# Tuning a minibinder against a DUF3304 protein

Our target is a DUF3304 domain-containing protein from Cupriavidus, possibly just one domain of it: MAVAISGCAVAPTSRIFVSPESVNYTEDYIHRYSILRISGERYGVGGGQVRPFSRGGAGSGDCCVWLPGIGQSIKVEWKVGEFHDLRPHWKTFSKDVVIIGEAPSKANAEGYLIIRFFEGHEIEAEFVQREKFHPANPRTDAAFSGKRLMRRKGE

Our starting design is a 73-residue minibinder: MSRKEEMERLIEELREELRKIKEEVDRKGKAAEEEARQKVFMVQHKYRKLMREEFGYPISERELYRIEKEVFR

Modelled complex:
């Protein structure tokens, strides 16, 4: 117990209020993705039409939901196929992921949950508070509208 | 109406929604400020999406923040 308290971890007591944003570092077309509790129950937001990396790697995102804060886990479910595939042909993947990111400057911060999709059906989920969501911040690859550099999980 | 004028009209709608939130904060005081942050974020997301979908204009968070500060000054 004392070791956990002395770990300099910011207490993950604050929730975050998020809109998901997405970046696709694969060549899959992602028709839909959803944010779920570990239990599988939906938080009620997600996004879709996430283009392959060669086509910009961007997609749409819903607004807006309270999630647990940095350090807590969520589940992301996503559906891939060819661009023109109808729903029965989509393939579904699911992964539990820890929300990462810089500690917010305020309690119950609003901002973006950047979902990054990587080859091998790997993902990241990073919270970037609203005030830091701009192209000059290297953690906001979802905000960048120009040439996007390839990124690997953990980078 | 030109495409530029249509975009400017949408921005004015955003300002009006933000003004309503500001009026609520002014009336209710500090107790409403945290809730107002979420409302502002939701309104700005709505108009960011509309600008992109209707005009192909990817309005930035910096631009949205500037509009917000003008309304809340």
């Amino acid at each position: 117990m004392a070791v956990a308290i002395s770990g300099c971890a910011v207490a993950p007591t604050s929730r975050i209020f998020v809109s998901p944003e997405s970046v696709n570092y694969t060549e899959d077309y992602i028709h839909r993705y959803s944010i779920l509790r570990i239990s599988g129950e939906r938080y009620g937001v997600g996004g879709g039409q996430v283009r392959p990396f060669s086509r910009g790697g961007a997609g749409s995102g819903d607004c807006c939901v309270w999630l647990p804060g940095i350090g807590q886990s969520i589940k992301v479910e996503w559906k891939v196929g060819e661009f023109h595939d109808l729903r029965p042909h989509w393939k579904t993947f699911s992964k539990d992921v820890v929300i990462i990111g810089e500690a917010p400057s305020k309690a119950n911060a609003e901002g973006y949950l950047i979902i990054r999709f990587f080859e091998g059906h790997e993902i990241e989920a990073e919270f970037v508070q609203r005030e830091k969501f701009h192209p000059a911040n290297p953690r906001t690859d979802a905000a960048f509208s120009g040439k996007r550099l390839m990124r690997r999980k953990g980078e | 109406m030109s495409r530029k004028e249509e975009m400017e009209r949408l921005i004015e709608e955003l300002r009006e929604e933000l003004r309503k939130i500001k009026e609520e904060v002014d009336r209710k005081g500090k107790a409403a400020e945290e809730e107002a942050r979420q409302k502002v974020f939701m309104v700005q997301h709505k108009y960011r999406k509309l600008m992109r979908e209707e005009f192909g204009y990817p309005i930035s968070e910096r631009e949205l923040y500037r509009i917000e500060k003008e309304v809340f000054r």

The site is mostly strands and loops. The target's strands supply F17, S19, E21, W66, E110 and Y112, its loops add C63, C64, F133 and the stretch from K106 to A109, and a helix presents R130. The binder meets this surface mainly with its second helix, supported by its third.

Every structure and outcome here is computed rather than measured, with changes in binding reflecting how a prediction model rates each interface. We compare each mutant with the best design so far, which we call the parent.

## Around the target's R130 and F133

Let's begin on the binder's second helix with Q44L, where the modelled interface improves. The glutamine hydrogen-bonds to the target's R130, whereas leucine only grazes it, and the binder's E61 also loses its salt bridge to that arginine. These lost contacts do not explain the gain. Q44L becomes the parent.

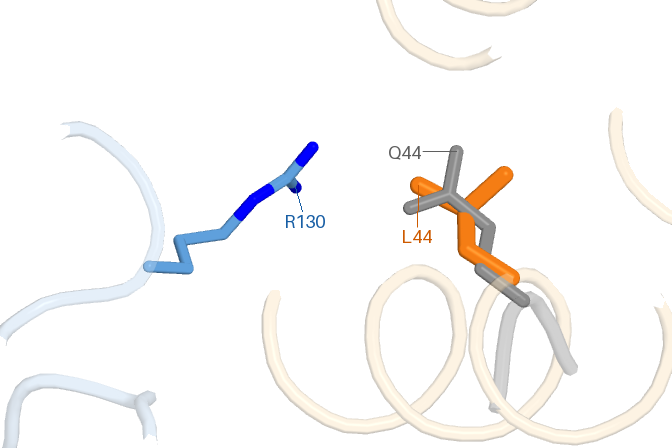
Q44L, with the old side chain in gray, the new one in orange and the target's R130 in blue. Only one of the repeated predictions is pictured each time, with dashes for its possible hydrogen bonds; a bond that most other predictions lack is treated as absent in the text.

E61F, on the third helix, comes out ahead in the prediction. In the parent, the glutamate hardly reaches the target's Y112 and F133. Phenylalanine rests against both, along with the target's E21, A143 and F144. This largely nonpolar patch probably suits a hydrophobic side chain better than a charged one. We carry Q44L+E61F forward.

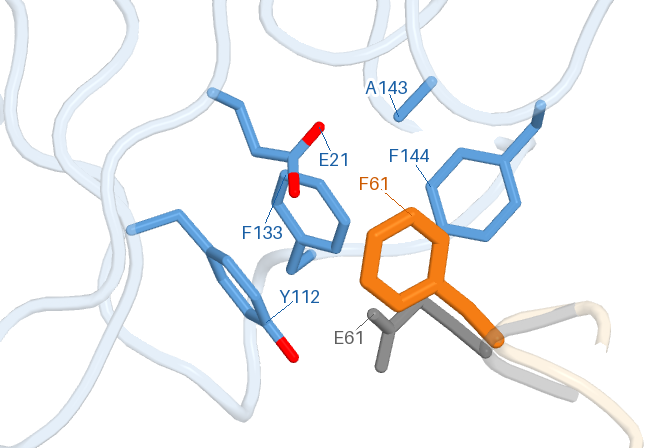
E61F among the target's E21, Y112, F133, A143 and F144, with the old binder laid onto the new pose.

## The target's N108 loop and nearby strands

Back on the second helix, E34M gives a large predicted loss. Glutamate hydrogen-bonds to the target's N108, while methionine merely lies against it. The binder's Q38 also loses its bond to that residue's backbone. Nonpolar contact appears to be a poor substitute for polar bonds to this loop, and we keep the glutamate.

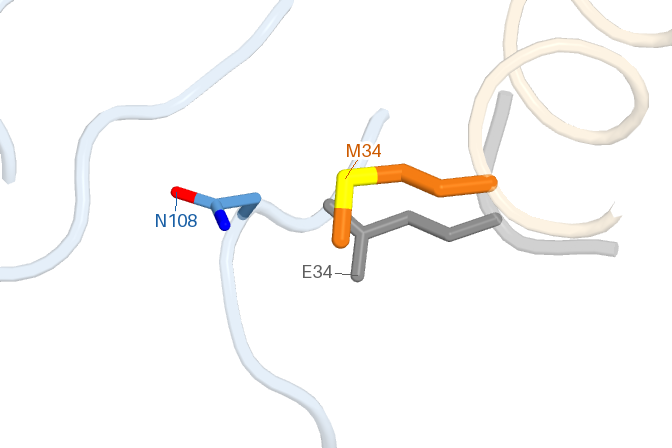
E34M beside the target's N108.

With F41Y, two turns along, the modelled interface deteriorates sharply. The phenylalanine sits at the heart of the site, among the target's F17, V18, S19, C64, E110, G111, Y112 and R130. With tyrosine, the model cannot place the binder reliably. Perhaps the pocket has no room or partner for an added hydroxyl, but we have no trustworthy contacts to check.

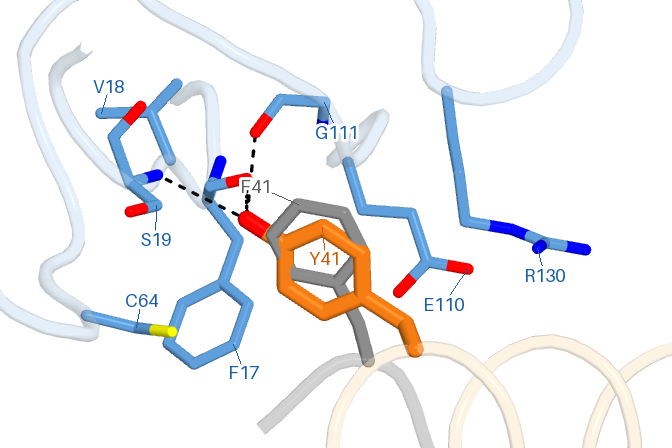
F41Y with the target's F17, V18, S19, C64, E110, G111 and R130.

## The surface around the target's Y112

Y65D, on the third helix, ranks worse than the parent. The tyrosine hydrogen-bonds to the target's Y112 and leans on its R130, while aspartate makes no lasting contact. A negative charge might look attractive near an arginine, but this side chain is probably too short to benefit.

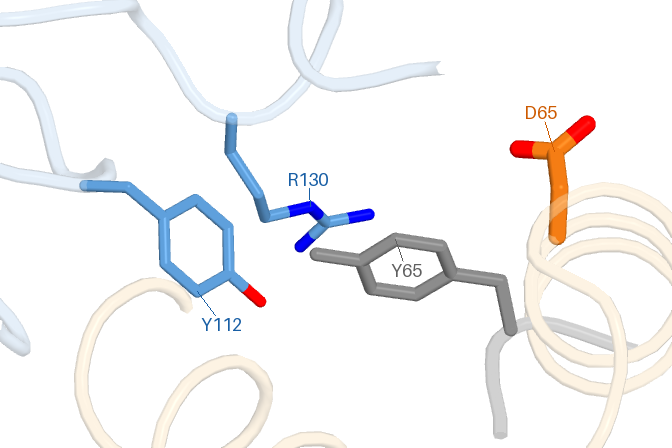
Y65D near the target's Y112 and R130.

The double mutant F41Y+F61W is predicted to be strongly deleterious. In the parent, these phenylalanines occupy the central pocket and the patch by the target's F133. The mutant has no dependable pose. Since F41Y alone has the same effect, we cannot judge the tryptophan.

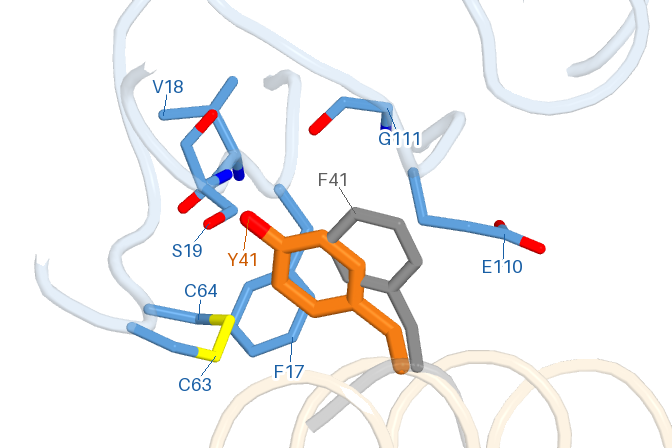
F41Y from the double mutant, laid onto the parent's pose, with target residues including F17, S19, C64 and E110.

Y65L comes out far behind in the prediction. Leucine only brushes the target's R130 and cannot make the tyrosine's hydrogen bond to the target's Y112. The binder's H45 also lets go of the target's S19 and Y112. Taken with aspartate, this suggests that position 65 benefits from tyrosine's reach, ring or hydroxyl, so Y65 stays.

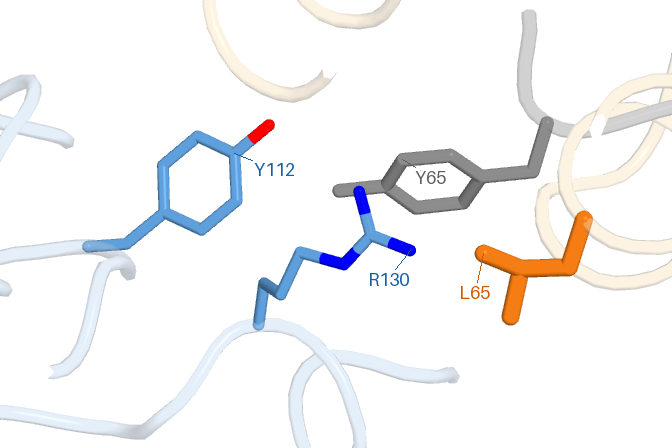
Y65L near the target's Y112 and R130.

## Facing the target's N108, R130 and C63

E34A brings a predicted loss. Alanine has no polar group to replace the glutamate's hydrogen bond to the target's N108, and it makes no consistent contact. Both substitutions at 34 thus point to the value of that bond, though its loss alone cannot explain why methionine fares worse.

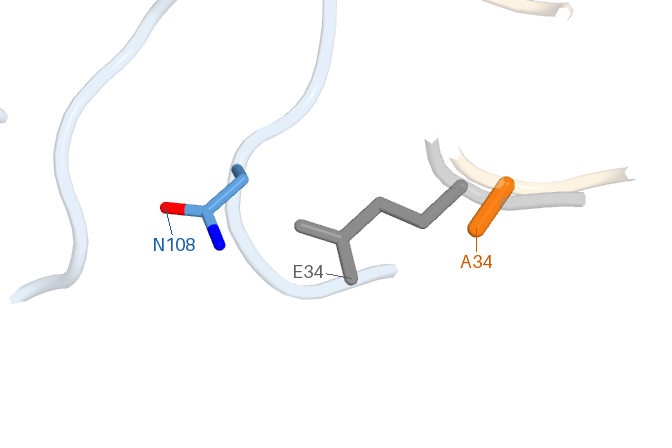
E34A beside the target's N108.

Now take L44E, which ranks worse. Where leucine skims the target's R130, glutamate lies against it and forms a salt bridge. Elsewhere, though, the binder's Q38 and H45 lose their hydrogen bonds to the target's N108 backbone and Y112, respectively. Glutamine and glutamate both engage this arginine and both trail leucine, so a polar link from here may come at a cost to the wider fit.

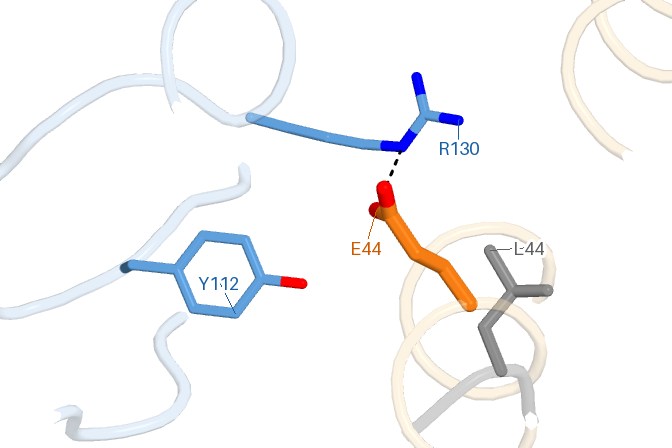
L44E with the target's Y112 and R130.

H45T+Y47F, both on the second helix, yields a predicted gain. Histidine touches the target's S19, C63 and Y112. The smaller threonine keeps the C63 contact and a hydrogen bond to Y112, while position 47 makes no stable contact before or after. The binder's E34, M42 and K46 gain packing against the target's N108, C64 and C63, respectively, although its K49 loses a salt bridge to the target's D62. The helix may settle more comfortably, but we cannot credit either mutation alone. Both join the parent.

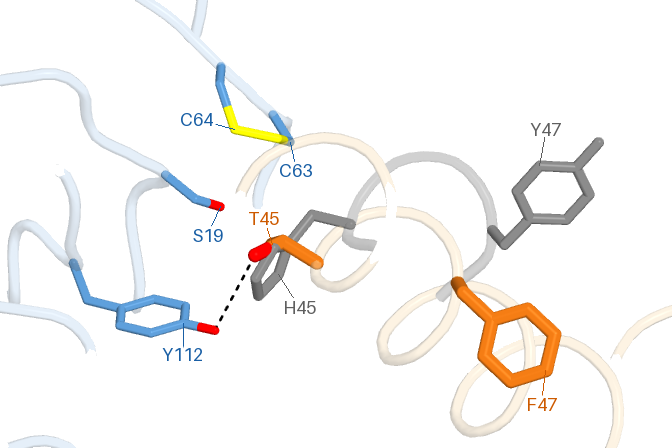
H45T+Y47F with the target's S19, C63, C64 and Y112.

## The target's K106 to E110 segment

R37Y, on the second helix, ranks far worse. Despite the nearby positive charge of the target's K106, arginine forms a salt bridge with the target's E110 and hydrogen-bonds to its backbone at A107 and N108. Tyrosine gives all that up for glancing contact with the target's E110 and R130. A rigid, neutral ring seems unable to replace a flexible, charged hydrogen-bond donor.

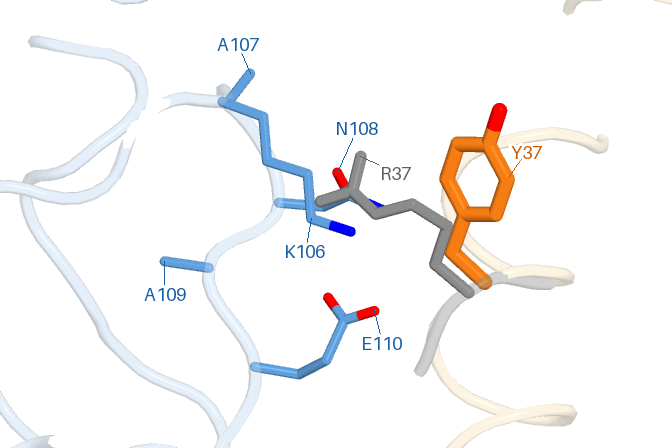
R37Y against the target's K106, A107, N108, A109 and E110.

R37H is predicted to be deleterious too, though less severely. Histidine scarcely meets the target's K106 and E110, and again the salt bridge and backbone bonds are gone. A new hydrogen bond from the binder's Q38 to the target's E110 may soften the loss. We keep the arginine.

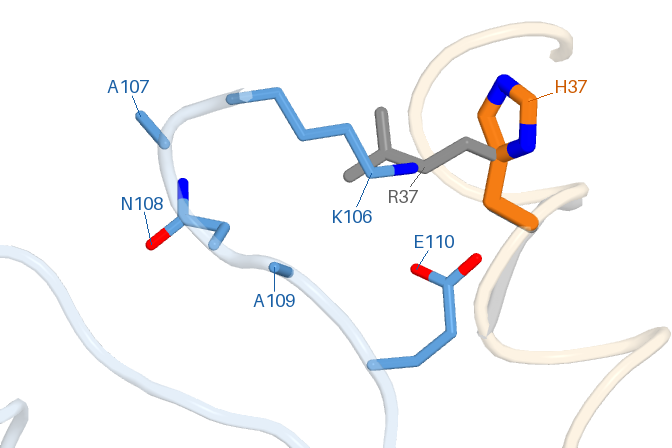
R37H against the target's segment from K106 to E110.

## The target's aromatic patches and adjoining loop

On the third helix, F61L is predicted to be neutral. In the current parent, phenylalanine contacts the target's Y112 and F133, while leucine contacts its F133 and F144. Some polar bonds from the binder's T45 and K49 disappear without an evident net cost. Hydrophobic bulk therefore seems to matter more here than aromaticity. With no gain, the parent keeps F61.

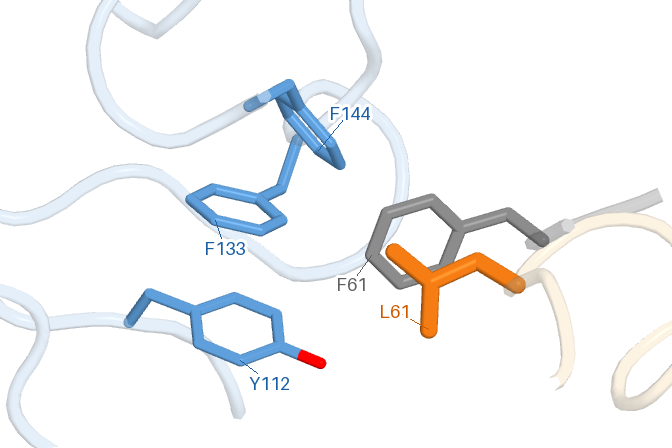
F61L among the target's Y112, F133 and F144.

Q38I+I67V, spanning the second and third helices, ranks about level with the parent. Isoleucine at 38 preserves the glutamine's packing against the target's F17 and W66 but drops its hydrogen bond to the target's N108 backbone. Neither residue at 67 steadily touches the target. That bond looks dispensable in this combination, and neither mutation is carried forward.

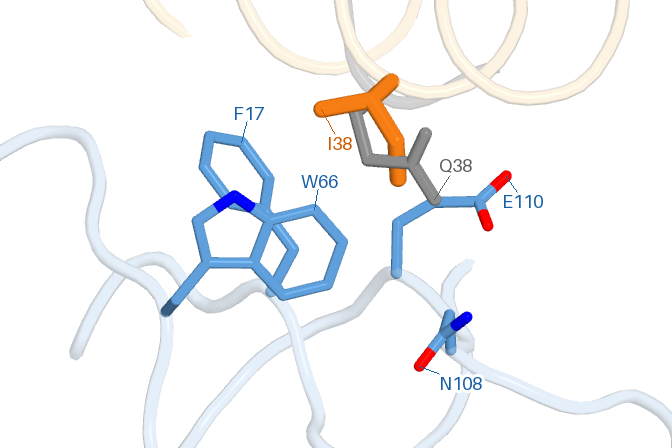
Q38I with the target's F17, W66, N108 and E110.

F41K produces a large predicted loss. The ring that fills the central pocket is gone, and the model finds no convincing placement for the binder. Burying lysine's charge would probably be costly. Together with tyrosine, it suggests that this pocket tolerates polar groups poorly.

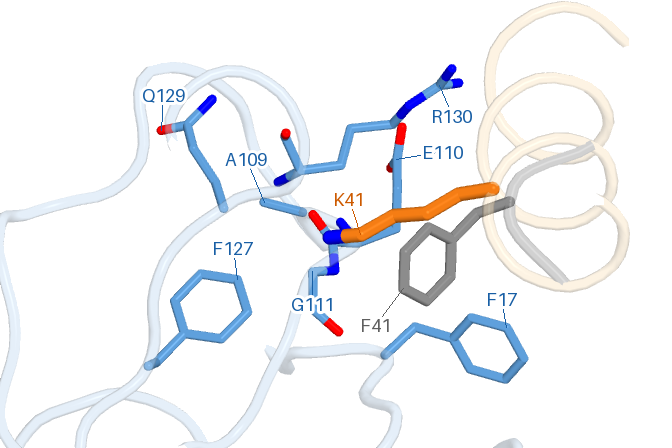
F41K laid onto the parent's pose, with target residues including F17, E110, G111 and R130.

With Q38T, the modelled interface deteriorates. Threonine still touches the target's F17 and W66 and loses the bond to its N108 backbone. Isoleucine loses that bond too, so the difference may be that a larger, more hydrophobic side chain compensates better against these rings. That comparison is tentative, because Q38I comes paired with I67V.

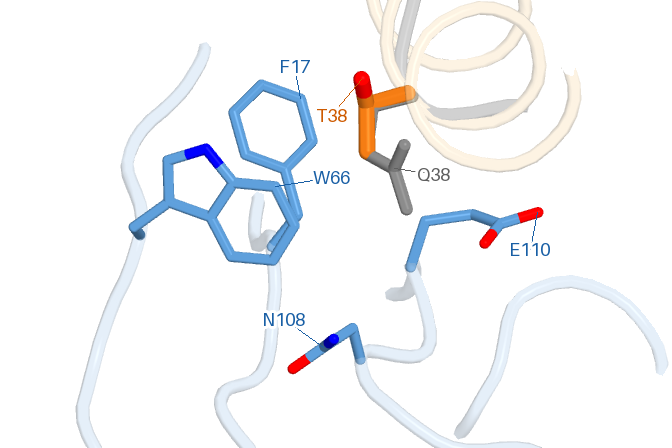
Q38T with the target's F17, W66, N108 and E110.

E34D+E68L falls far behind in the prediction. In the parent, the binder's E34 bonds to the target's N108, and its E68, on the third helix, forms a salt bridge with the target's R130. The mutant cannot be positioned with confidence. Shortening one acid and removing the other could undo both links, but we cannot divide the blame.

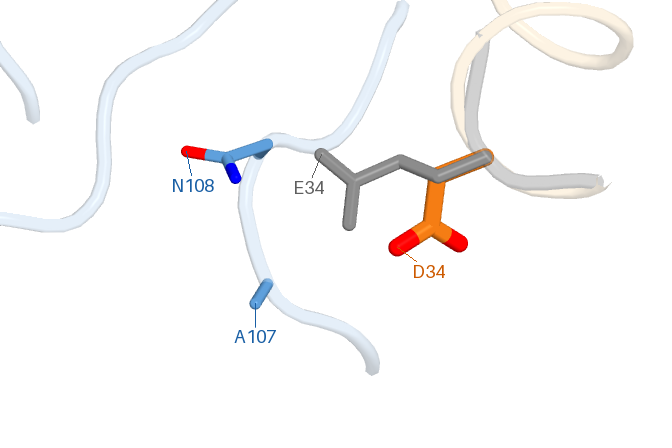
E34D from the double mutant, laid onto the parent's pose, beside the target's A107 and N108.

## The whole interface

The best design overall is Q44L+H45T+Y47F+E61F, which ranks far better than the start and has a confidently predicted interface.

Here is its sequence: MSRKEEMERLIEELREELRKIKEEVDRKGKAAEEEARQKVFMVLTKFRKLMREEFGYPISFRELYRIEKEVFR

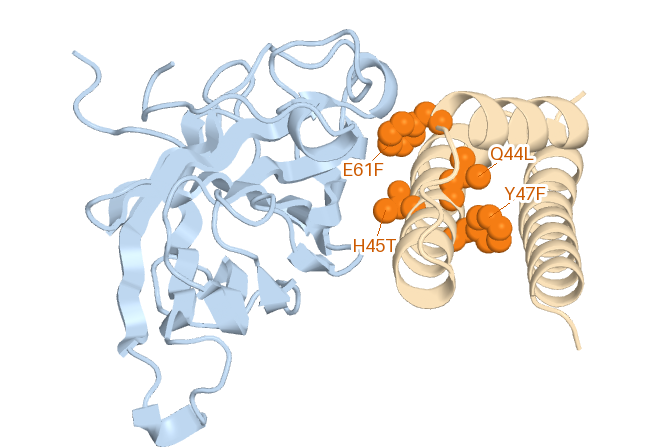
The final complex, with the target in pale blue, the binder in pale orange and the side chains that differ from the start as orange spheres.

So what does this target want? At the center, the predictions favor phenylalanine at binder position 41, flanked by the binder's M42 and by glutamine, or perhaps isoleucine, at 38. Toward the target's N108 loop, they favor long polar side chains: glutamate at 34 and arginine at 37.

On the other side, they favor a hydrophobic residue at 61, either phenylalanine or leucine, against the target's F133, and tyrosine at 65 and leucine at 44 near its R130. Threonine at 45 and phenylalanine at 47 are supported only as a pair. The binder's R48 and K49 form modelled salt bridges with the target's E21, as the binder's E68 does with the target's R130, though no mutant isolates their worth.

The predictions argue against a hydroxyl or a positive charge at 41, against trading the loop's polar partners at 34 and 37 for nonpolar side chains or rings, and against shrinking the tyrosine at 65. And as glutamate at 44 shows, a new salt bridge does not guarantee a better modelled interface.